# Side-chain swaps in an antibody Fv against a cupin domain-containing protein

The target is a cupin domain-containing protein from Bacteroidota.

Target sequence: MQIKIHDIEWKTGKVKGFLAKELLNLENGSLKLISAEPGNSYPMHTHPDKTEFAYVLEGHPQFKIGSSTYESSPGDCFIFPQKEHHAIINHTGGNCLMLIGAIKSV

Starting Fv, numbered sequentially along each chain: VH: QVQLQQSGAEVKKPGESLKISCKGSGYDFTDYYNGWVRQMPGKGLEWMGIIDEWYDGERYSPSFQGQVTISADKSISTAYMQWSSLKASDTAMYYCARTDDWFDDFDDNDEFDESDIWGQGTMVTVSS VL: DIQMTQSPSTLSASVGDRVTITCRASQSVYYFVAWYQQKPGKAPKLLIYQAEDQDSGVPSRFSGSESGTEFTLTISSLQPDDFATYYCQQEFDEPYTFGQGTKLEIK

Structure prediction before any mutation:
Amino acid sequence: MQIKIHDIEWKTGKVKGFLAKELLNLENGSLKLISAEPGNSYPMHTHPDKTEFAYVLEGHPQFKIGSSTYESSPGDCFIFPQKEHHAIINHTGGNCLMLIGAIKSV
Amino acid sequence: QVQLQQSGAEVKKPGESLKISCKGSGYDFTDYYNGWVRQMPGKGLEWMGIIDEWYDGERYSPSFQGQVTISADKSISTAYMQWSSLKASDTAMYYCARTDDWFDDFDDNDEFDESDIWGQGTMVTVSS
Amino acid sequence: DIQMTQSPSTLSASVGDRVTITCRASQSVYYFVAWYQQKPGKAPKLLIYQAEDQDSGVPSRFSGSESGTEFTLTISSLQPDDFATYYCQQEFDEPYTFGQGTKLEIK
């Protein structure tokens, strides 16, 4: 099965400036392409039933994970362990693009 | 019509137990979280906590941790706040409010439903 | 906990006046601040979310702005219906703390 990213529309969500394309949605996991527009942030939150990871494709988003803050570059990977608080911040003037995957605790 | 309907006013004595309710209607209860806000007479608003009823994950402001129990019954779209032993200082108006579930993911289902739906409030009076 | 320091506590003004109410966060909350209006005996009503976005149906005379950790609610020309108590709230990280409130009274 091939998934062609250009056949998937960008969707807006609850957090302004964060757009998503759902690539995979399986019973035990998911994969999304996420675009964070300039000047937008995803607030601190946690996932009680899954571990997420972010792979940076473009831009320099900042990640808050627990009490730590990380700058990033394309090619960096971040893990948001189950129940760990995290935020994603684009304070830059350009778009940030990342893959966000999840593995559910089943 | 989207609304939150809270249980009626309560007059209690110190040491008594109490459970108040907040029933949601006109929307999918499990798509949102329920938050609770206290307002003591003549005072400001205080955020008490929130419940993620899907995961059974209630979280509290540190100021209220261990003082109340937040719960929900999603089969009847109802959130609850419960005291095991009321104090006179628990005299206040209690509001429930629908809170977005920022925790689920980058979903596109709900642009306008920030904390803009509130219950009418439940007045709790605790006096000898 | 993130503290929201709101000022002034009480503000007296006349119909037609321009008023401003400020909140200062004890740390960065980015743009995750909401403003509420509350009238006696009523639940709070959302006016502004994400620092500057008006909720649906809110009159255009209500506006929000931010500078660093300082947030401002402005009412450009007071109407009789605007005399109420106003609260800011940060929505960046739990607990989602409120400011102390500003009572806006008729002069």

All structures and binding outcomes described here are predicted rather than measured.

## 1. VH Gly57Tyr

With VH Gly57Tyr, predicted binding is much stronger than for the starting Fv. The CDR-H2 glycine makes no steady contact, whereas tyrosine rests against the target's loop residues Thr46, Pro48 and Lys83. The ring probably helps by covering surface that glycine cannot reach. Other contacts shift too, and VL Glu94 gains a hydrogen bond to target His85. This variant becomes the template, the design on which further swaps are made.

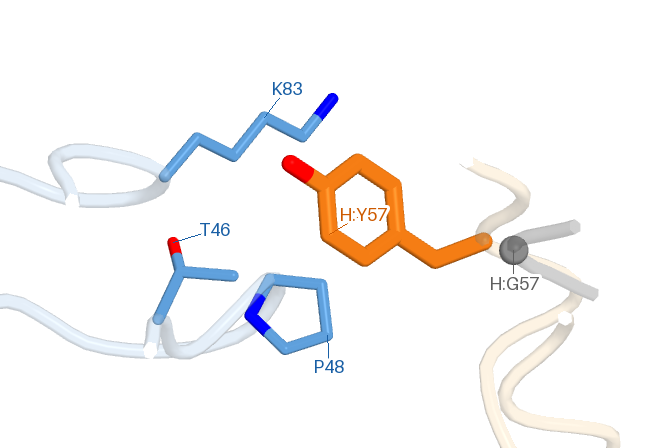
VH Gly57Tyr beside target Thr46, Pro48 and Lys83, with the old residue gray, the new one orange and target residues blue. Throughout, dashed lines are the polar contacts of just the one model drawn; some don't hold up in repeat predictions, and the text doesn't count them.

## 2. VH Asp105Glu/Phe112Asp

The CDR-H3 swaps VH Asp105Glu/Phe112Asp leave the modelled interaction about the same. Asp105 has no steady partner in the template, while the longer glutamate lies against target Tyr42 and hydrogen-bonds to His45 and His47, though near the like charge of Glu52. Meanwhile, VH Asp112 loses phenylalanine's contact with target Lys14. Gains and losses may cancel, and the template is kept.

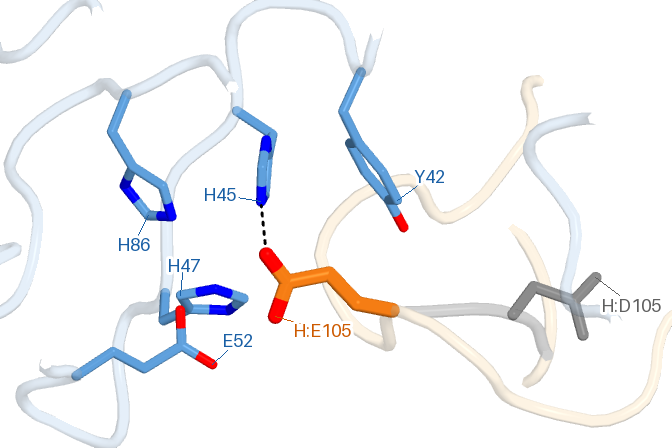
VH Asp105Glu near target Tyr42, His45, His47 and Glu52, with the template overlaid on the variant's pose.

## 3. VH Asp104Trp/Asp105Tyr and VL Tyr31Thr/Asp93Tyr

Combining VH Asp104Trp/Asp105Tyr with VL Tyr31Thr/Asp93Tyr is predicted to weaken binding. VH Trp104 trades a salt bridge with target Lys50 for a hydrophobic patch including Phe18, Ile34 and Tyr42, while VH Tyr105 only grazes the target. VL Thr31 loses tyrosine's hydrogen bond to the target Ser41 backbone, and VL Tyr93 meets target Met44 as aspartate does. The new packing may not repay the lost polar interactions. None of these swaps is retained.

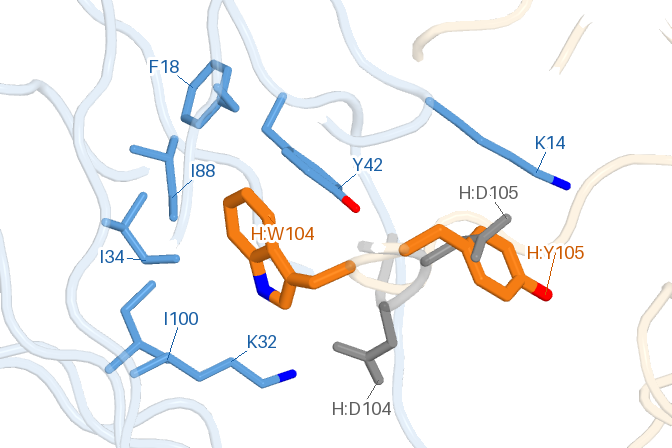
VH Asp104Trp/Asp105Tyr with target Lys14, Phe18, Ile34, Tyr42, Ile88 and Ile100.

## 4. VH Tyr32Lys/Phe106Tyr and VL Tyr31Ile/Phe92Leu

Predicted binding with VH Tyr32Lys/Phe106Tyr and VL Tyr31Ile/Phe92Leu is much weaker. The variant cannot be placed reliably, so only the old contacts offer clues. VL Phe92 in CDR-L3 sits against target Pro43, Met44, Lys64, Ala87 and Ile89, a surface that leucine may cover poorly. VL Ile31 lacks tyrosine's hydroxyl, and VH Tyr106 adds one to a ring that contacts target Ala20 and Lys32. VH Tyr32 has no steady contact to lose. No single swap can be blamed, and the template stands.

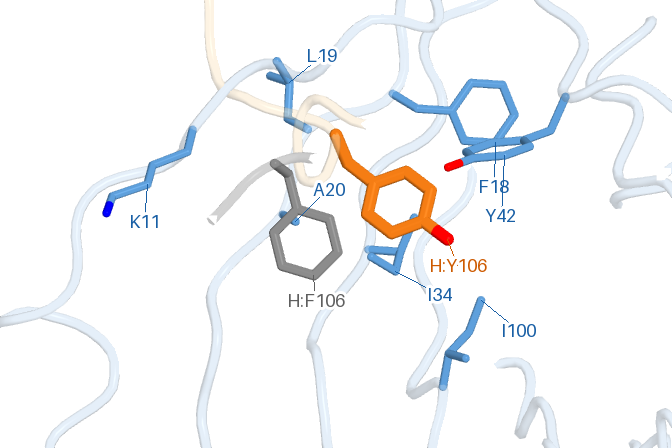
VH Phe106Tyr overlaid on the template's pose, near target Phe18, Ala20, Ile34 and Tyr42.

## 5. VH Tyr55Gln and VL Phe32Leu/Asp53Arg/Phe92Leu

When VH Tyr55Gln joins VL Phe32Leu/Asp53Arg/Phe92Leu, the modelled interaction gets much weaker, and no dependable pose emerges. The swaps remove VH Tyr55 from target Pro48 and Asp49, VL Phe32 from target Ser41 and Pro43, and again the VL Phe92 ring. They also reverse the charge of VL Asp53, the salt-bridge partner of target Lys16. Any of these could contribute, and all are dropped.

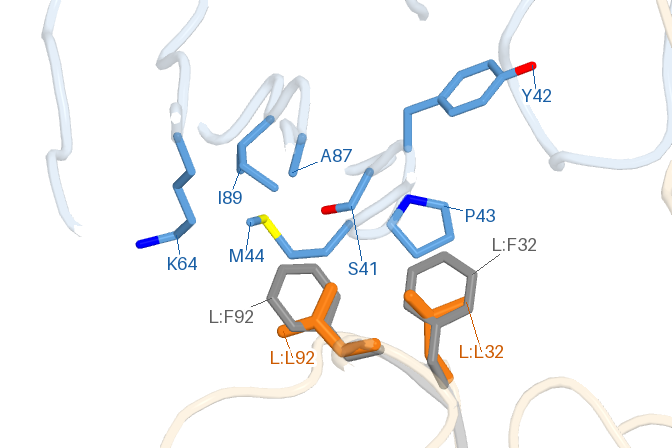
VL Phe32Leu/Phe92Leu overlaid on the template's pose, near target Ser41, Pro43, Met44, Lys64 and Ile89.

## 6. VH Phe103Met and VL Tyr30Ala

VH Phe103Met with VL Tyr30Ala is predicted to weaken binding. Methionine contacts target His47 and Pro48 instead of Pro43 and His45. In CDR-L1, tyrosine spans target Ser41, Lys64 and Ile89, but alanine merely brushes Ser41. VH Phe106 and VL Phe92 also lose packing. Uncovering the surface beneath VL Tyr30 is a plausible cause, although that swap is not tested alone. The template is unchanged.

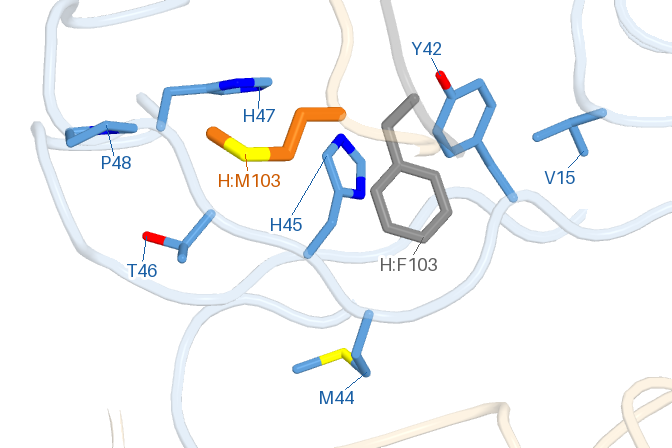
VH Phe103Met beside target His45, Thr46, His47 and Pro48.

## 7. VH Trp102Tyr

After VH Trp102Tyr, predicted binding is essentially unchanged. In the template, this CDR-H3 tryptophan only skims target Lys14, Val15 and Tyr42, and tyrosine just reaches Lys14. The larger ring seems to add little here. The swap is not adopted.

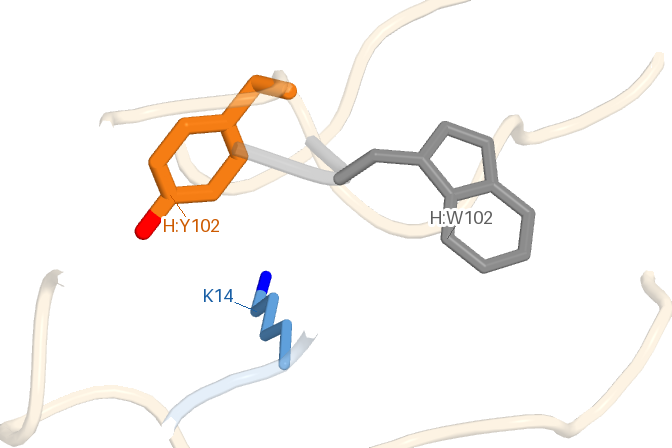
VH Trp102Tyr near target Lys14, with the template overlaid on the variant's pose.

## 8. VH Phe103Trp/Phe112Leu

VH Phe103Trp/Phe112Leu makes little difference to the modelled interaction. Tryptophan keeps the contacts with target Pro43 and His45, and leucine keeps the one with Lys14. Both replacements appear to do the same work as phenylalanine, and the template stays.

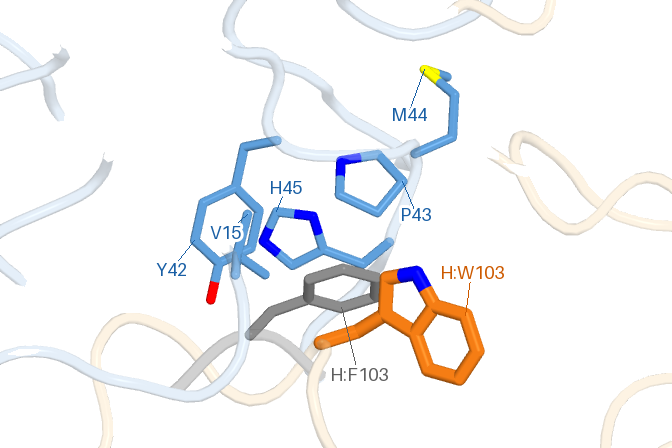
VH Phe103Trp beside target Val15, Tyr42, Pro43, Met44 and His45.

## 9. VH Glu114Leu

With VH Glu114Leu, predicted binding holds about level. Neither residue at this CDR-H3 position steadily engages the target, which probably explains why removing the charge matters little, despite some lost packing at VH Phe103 and Phe106. The template keeps glutamate.

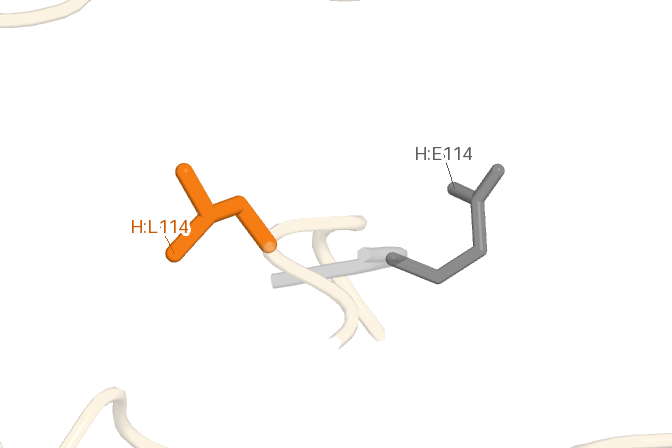
VH Glu114Leu, with no target residue near enough to be drawn.

## 10. VH Tyr32Asn/Arg59Lys/Asp107Glu/Asn109Ser

The swaps VH Tyr32Asn/Arg59Lys/Asp107Glu/Asn109Ser are predicted to weaken binding. VH Ser109 gains a backbone hydrogen bond with target Thr12, VH Glu107 lightly meets the same loop, and VH position 32 remains out of contact. In CDR-H2, however, Lys59 loses arginine's packing against target Thr46, Tyr55 its hydrogen bond to target Asp49, and Tyr57 its contact with target Lys83. These losses may outweigh the gains, and the variant is set aside.

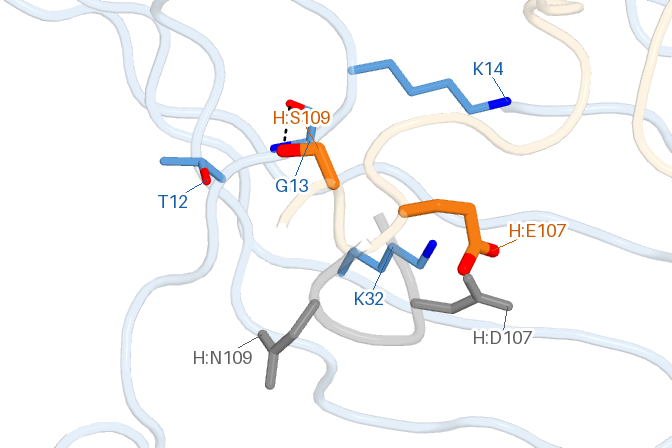
VH Asp107Glu/Asn109Ser near target Thr12, Gly13, Lys14 and Lys32, with the template overlaid on the variant's pose.

## 11. VH Tyr57Met/Phe103Ile and VL Gln50Asp/Phe92Ile

For VH Tyr57Met/Phe103Ile with VL Gln50Asp/Phe92Ile, predicted binding is much weaker, and the pose is too uncertain to interpret. VL Gln50 is peripheral in the template, but the other swaps each remove a ring from the target loop running from Pro43 to Pro48. Every variant so far without a reliable pose has an aliphatic residue at VL 92, which suggests, without proving, that this ring matters. The template is retained.

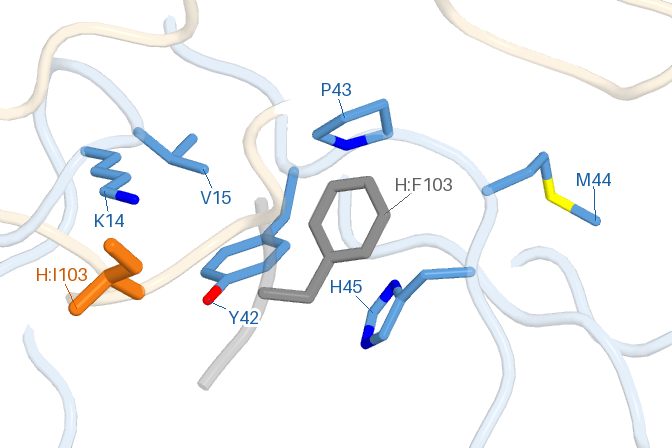
VH Phe103Ile overlaid on the template's pose, near target Tyr42, Pro43, Met44 and His45.

## 12. VL Tyr31Arg/Phe32Trp

With the CDR-L1 swaps VL Tyr31Arg/Phe32Trp, the modelled interaction gets stronger. Tyrosine's hydrogen bond to the target Ser41 backbone gives way to arginine's bonds with Asn40 and the Gly39 backbone, despite the nearby positive charge of target Lys16. Tryptophan keeps phenylalanine's contact with target Pro43, reaches Val15 and hydrogen-bonds to Ser41. Larger reach combined with hydrogen-bond donors seems to suit this partly polar surface, though the two contributions cannot be separated. This variant becomes the template.

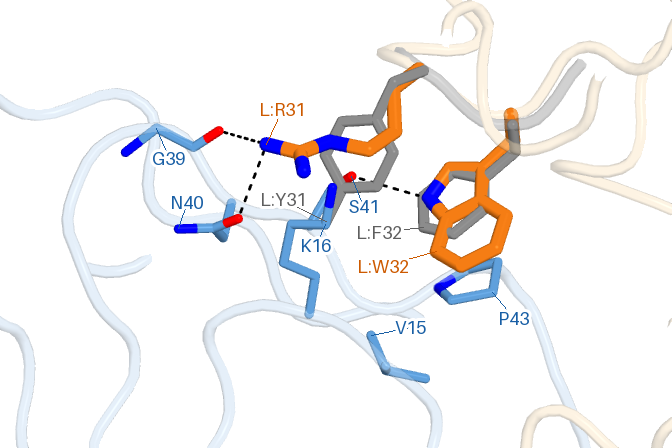
VL Tyr31Arg/Phe32Trp with target Val15, Lys16, Gly39, Asn40, Ser41 and Pro43.

## 13. VH Phe112Tyr

VH Phe112Tyr leaves predicted binding much as it is. Either ring lies against target Lys14, and the added hydroxyl finds no steady partner. The template keeps phenylalanine.

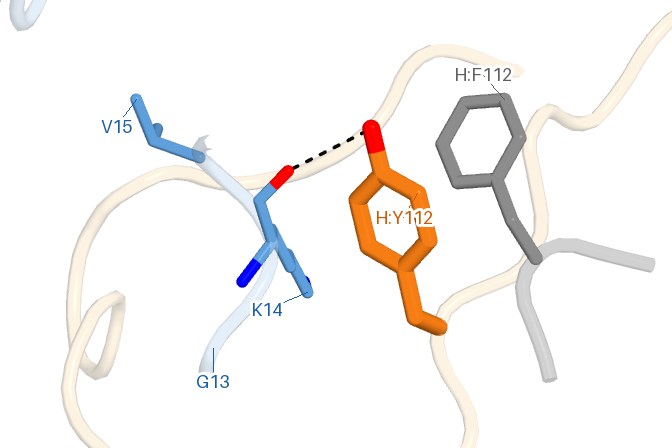
VH Phe112Tyr beside target Gly13, Lys14 and Val15.

## 14. VH Tyr55His/Asp100Pro/Trp102Tyr/Phe103Ser

Together, VH Tyr55His/Asp100Pro/Trp102Tyr/Phe103Ser are predicted to strengthen binding. VH His55 preserves the packing against target Pro48 and Asp49 and the hydrogen bond to Asp49. VH Tyr102 stays on target Lys14 and Val15, leaves Pro43, and takes over VH Phe103's backbone hydrogen bond to target Tyr42. VH Ser103 makes only glancing contact around target His45, and VH Pro100 gives up a salt bridge with target Lys14. These contacts do not explain the gain, although proline might favor a useful CDR-H3 shape. All four swaps are carried forward.

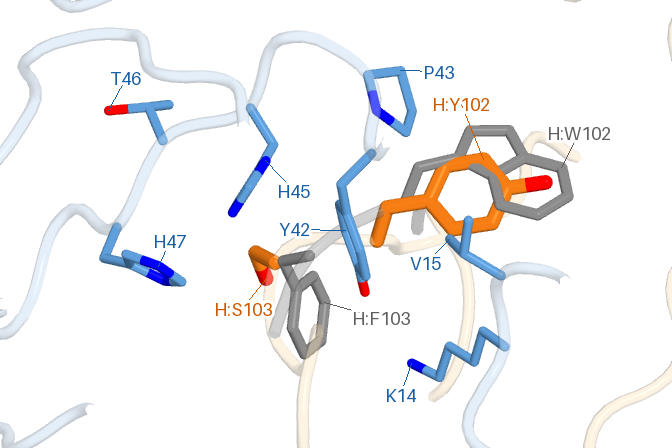
VH Trp102Tyr/Phe103Ser with target Lys14, Val15, Tyr42, Pro43 and His45.

## What the predictions favor

Variant 14 is the best design overall, with much stronger predicted binding than the starting Fv and a confidently modelled interface. It carries VH Tyr55His/Gly57Tyr/Asp100Pro/Trp102Tyr/Phe103Ser and VL Tyr31Arg/Phe32Trp.

Final Fv: VH: QVQLQQSGAEVKKPGESLKISCKGSGYDFTDYYNGWVRQMPGKGLEWMGIIDEWHDYERYSPSFQGQVTISADKSISTAYMQWSSLKASDTAMYYCARTPDYSDDFDDNDEFDESDIWGQGTMVTVSS VL: DIQMTQSPSTLSASVGDRVTITCRASQSVYRWVAWYQQKPGKAPKLLIYQAEDQDSGVPSRFSGSESGTEFTLTISSLQPDDFATYYCQQEFDEPYTFGQGTKLEIK

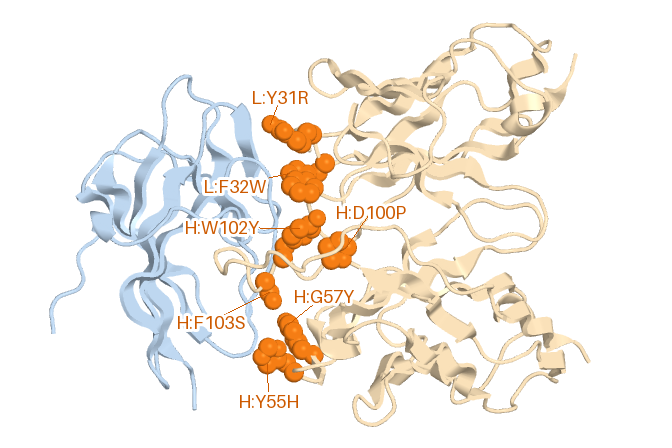
The whole final complex, with the target pale blue, the Fv pale orange and side chains that differ from the start as orange spheres.

The predictions favor aromatic cover along the target from Ser41 to Asp49. The clearest case is tyrosine at VH 57, against target Pro48 and Lys83, the only gain traced to a single swap. Beside it, VH 55 accepts tyrosine or histidine, each hydrogen-bonding to target Asp49, while VH Arg59 covers target Thr46. Combined swaps support phenylalanine at VL 92 and tyrosine at VL 30, both over target Lys64 and Ile89, and the VL Arg31 and Trp32 pair along target Gly39 to Pro43. VH Phe106 occupies the hydrophobic strand surface at target Phe18, Ala20 and Ile34.

Elsewhere, CDR-H3 is more permissive: VH 102, 103, 112 and 114 each tolerate some change. The predictions disfavor combinations that put an aliphatic residue at VL 92, shrink VL Tyr30, or gain new CDR-H3 contacts at the expense of established polar ones.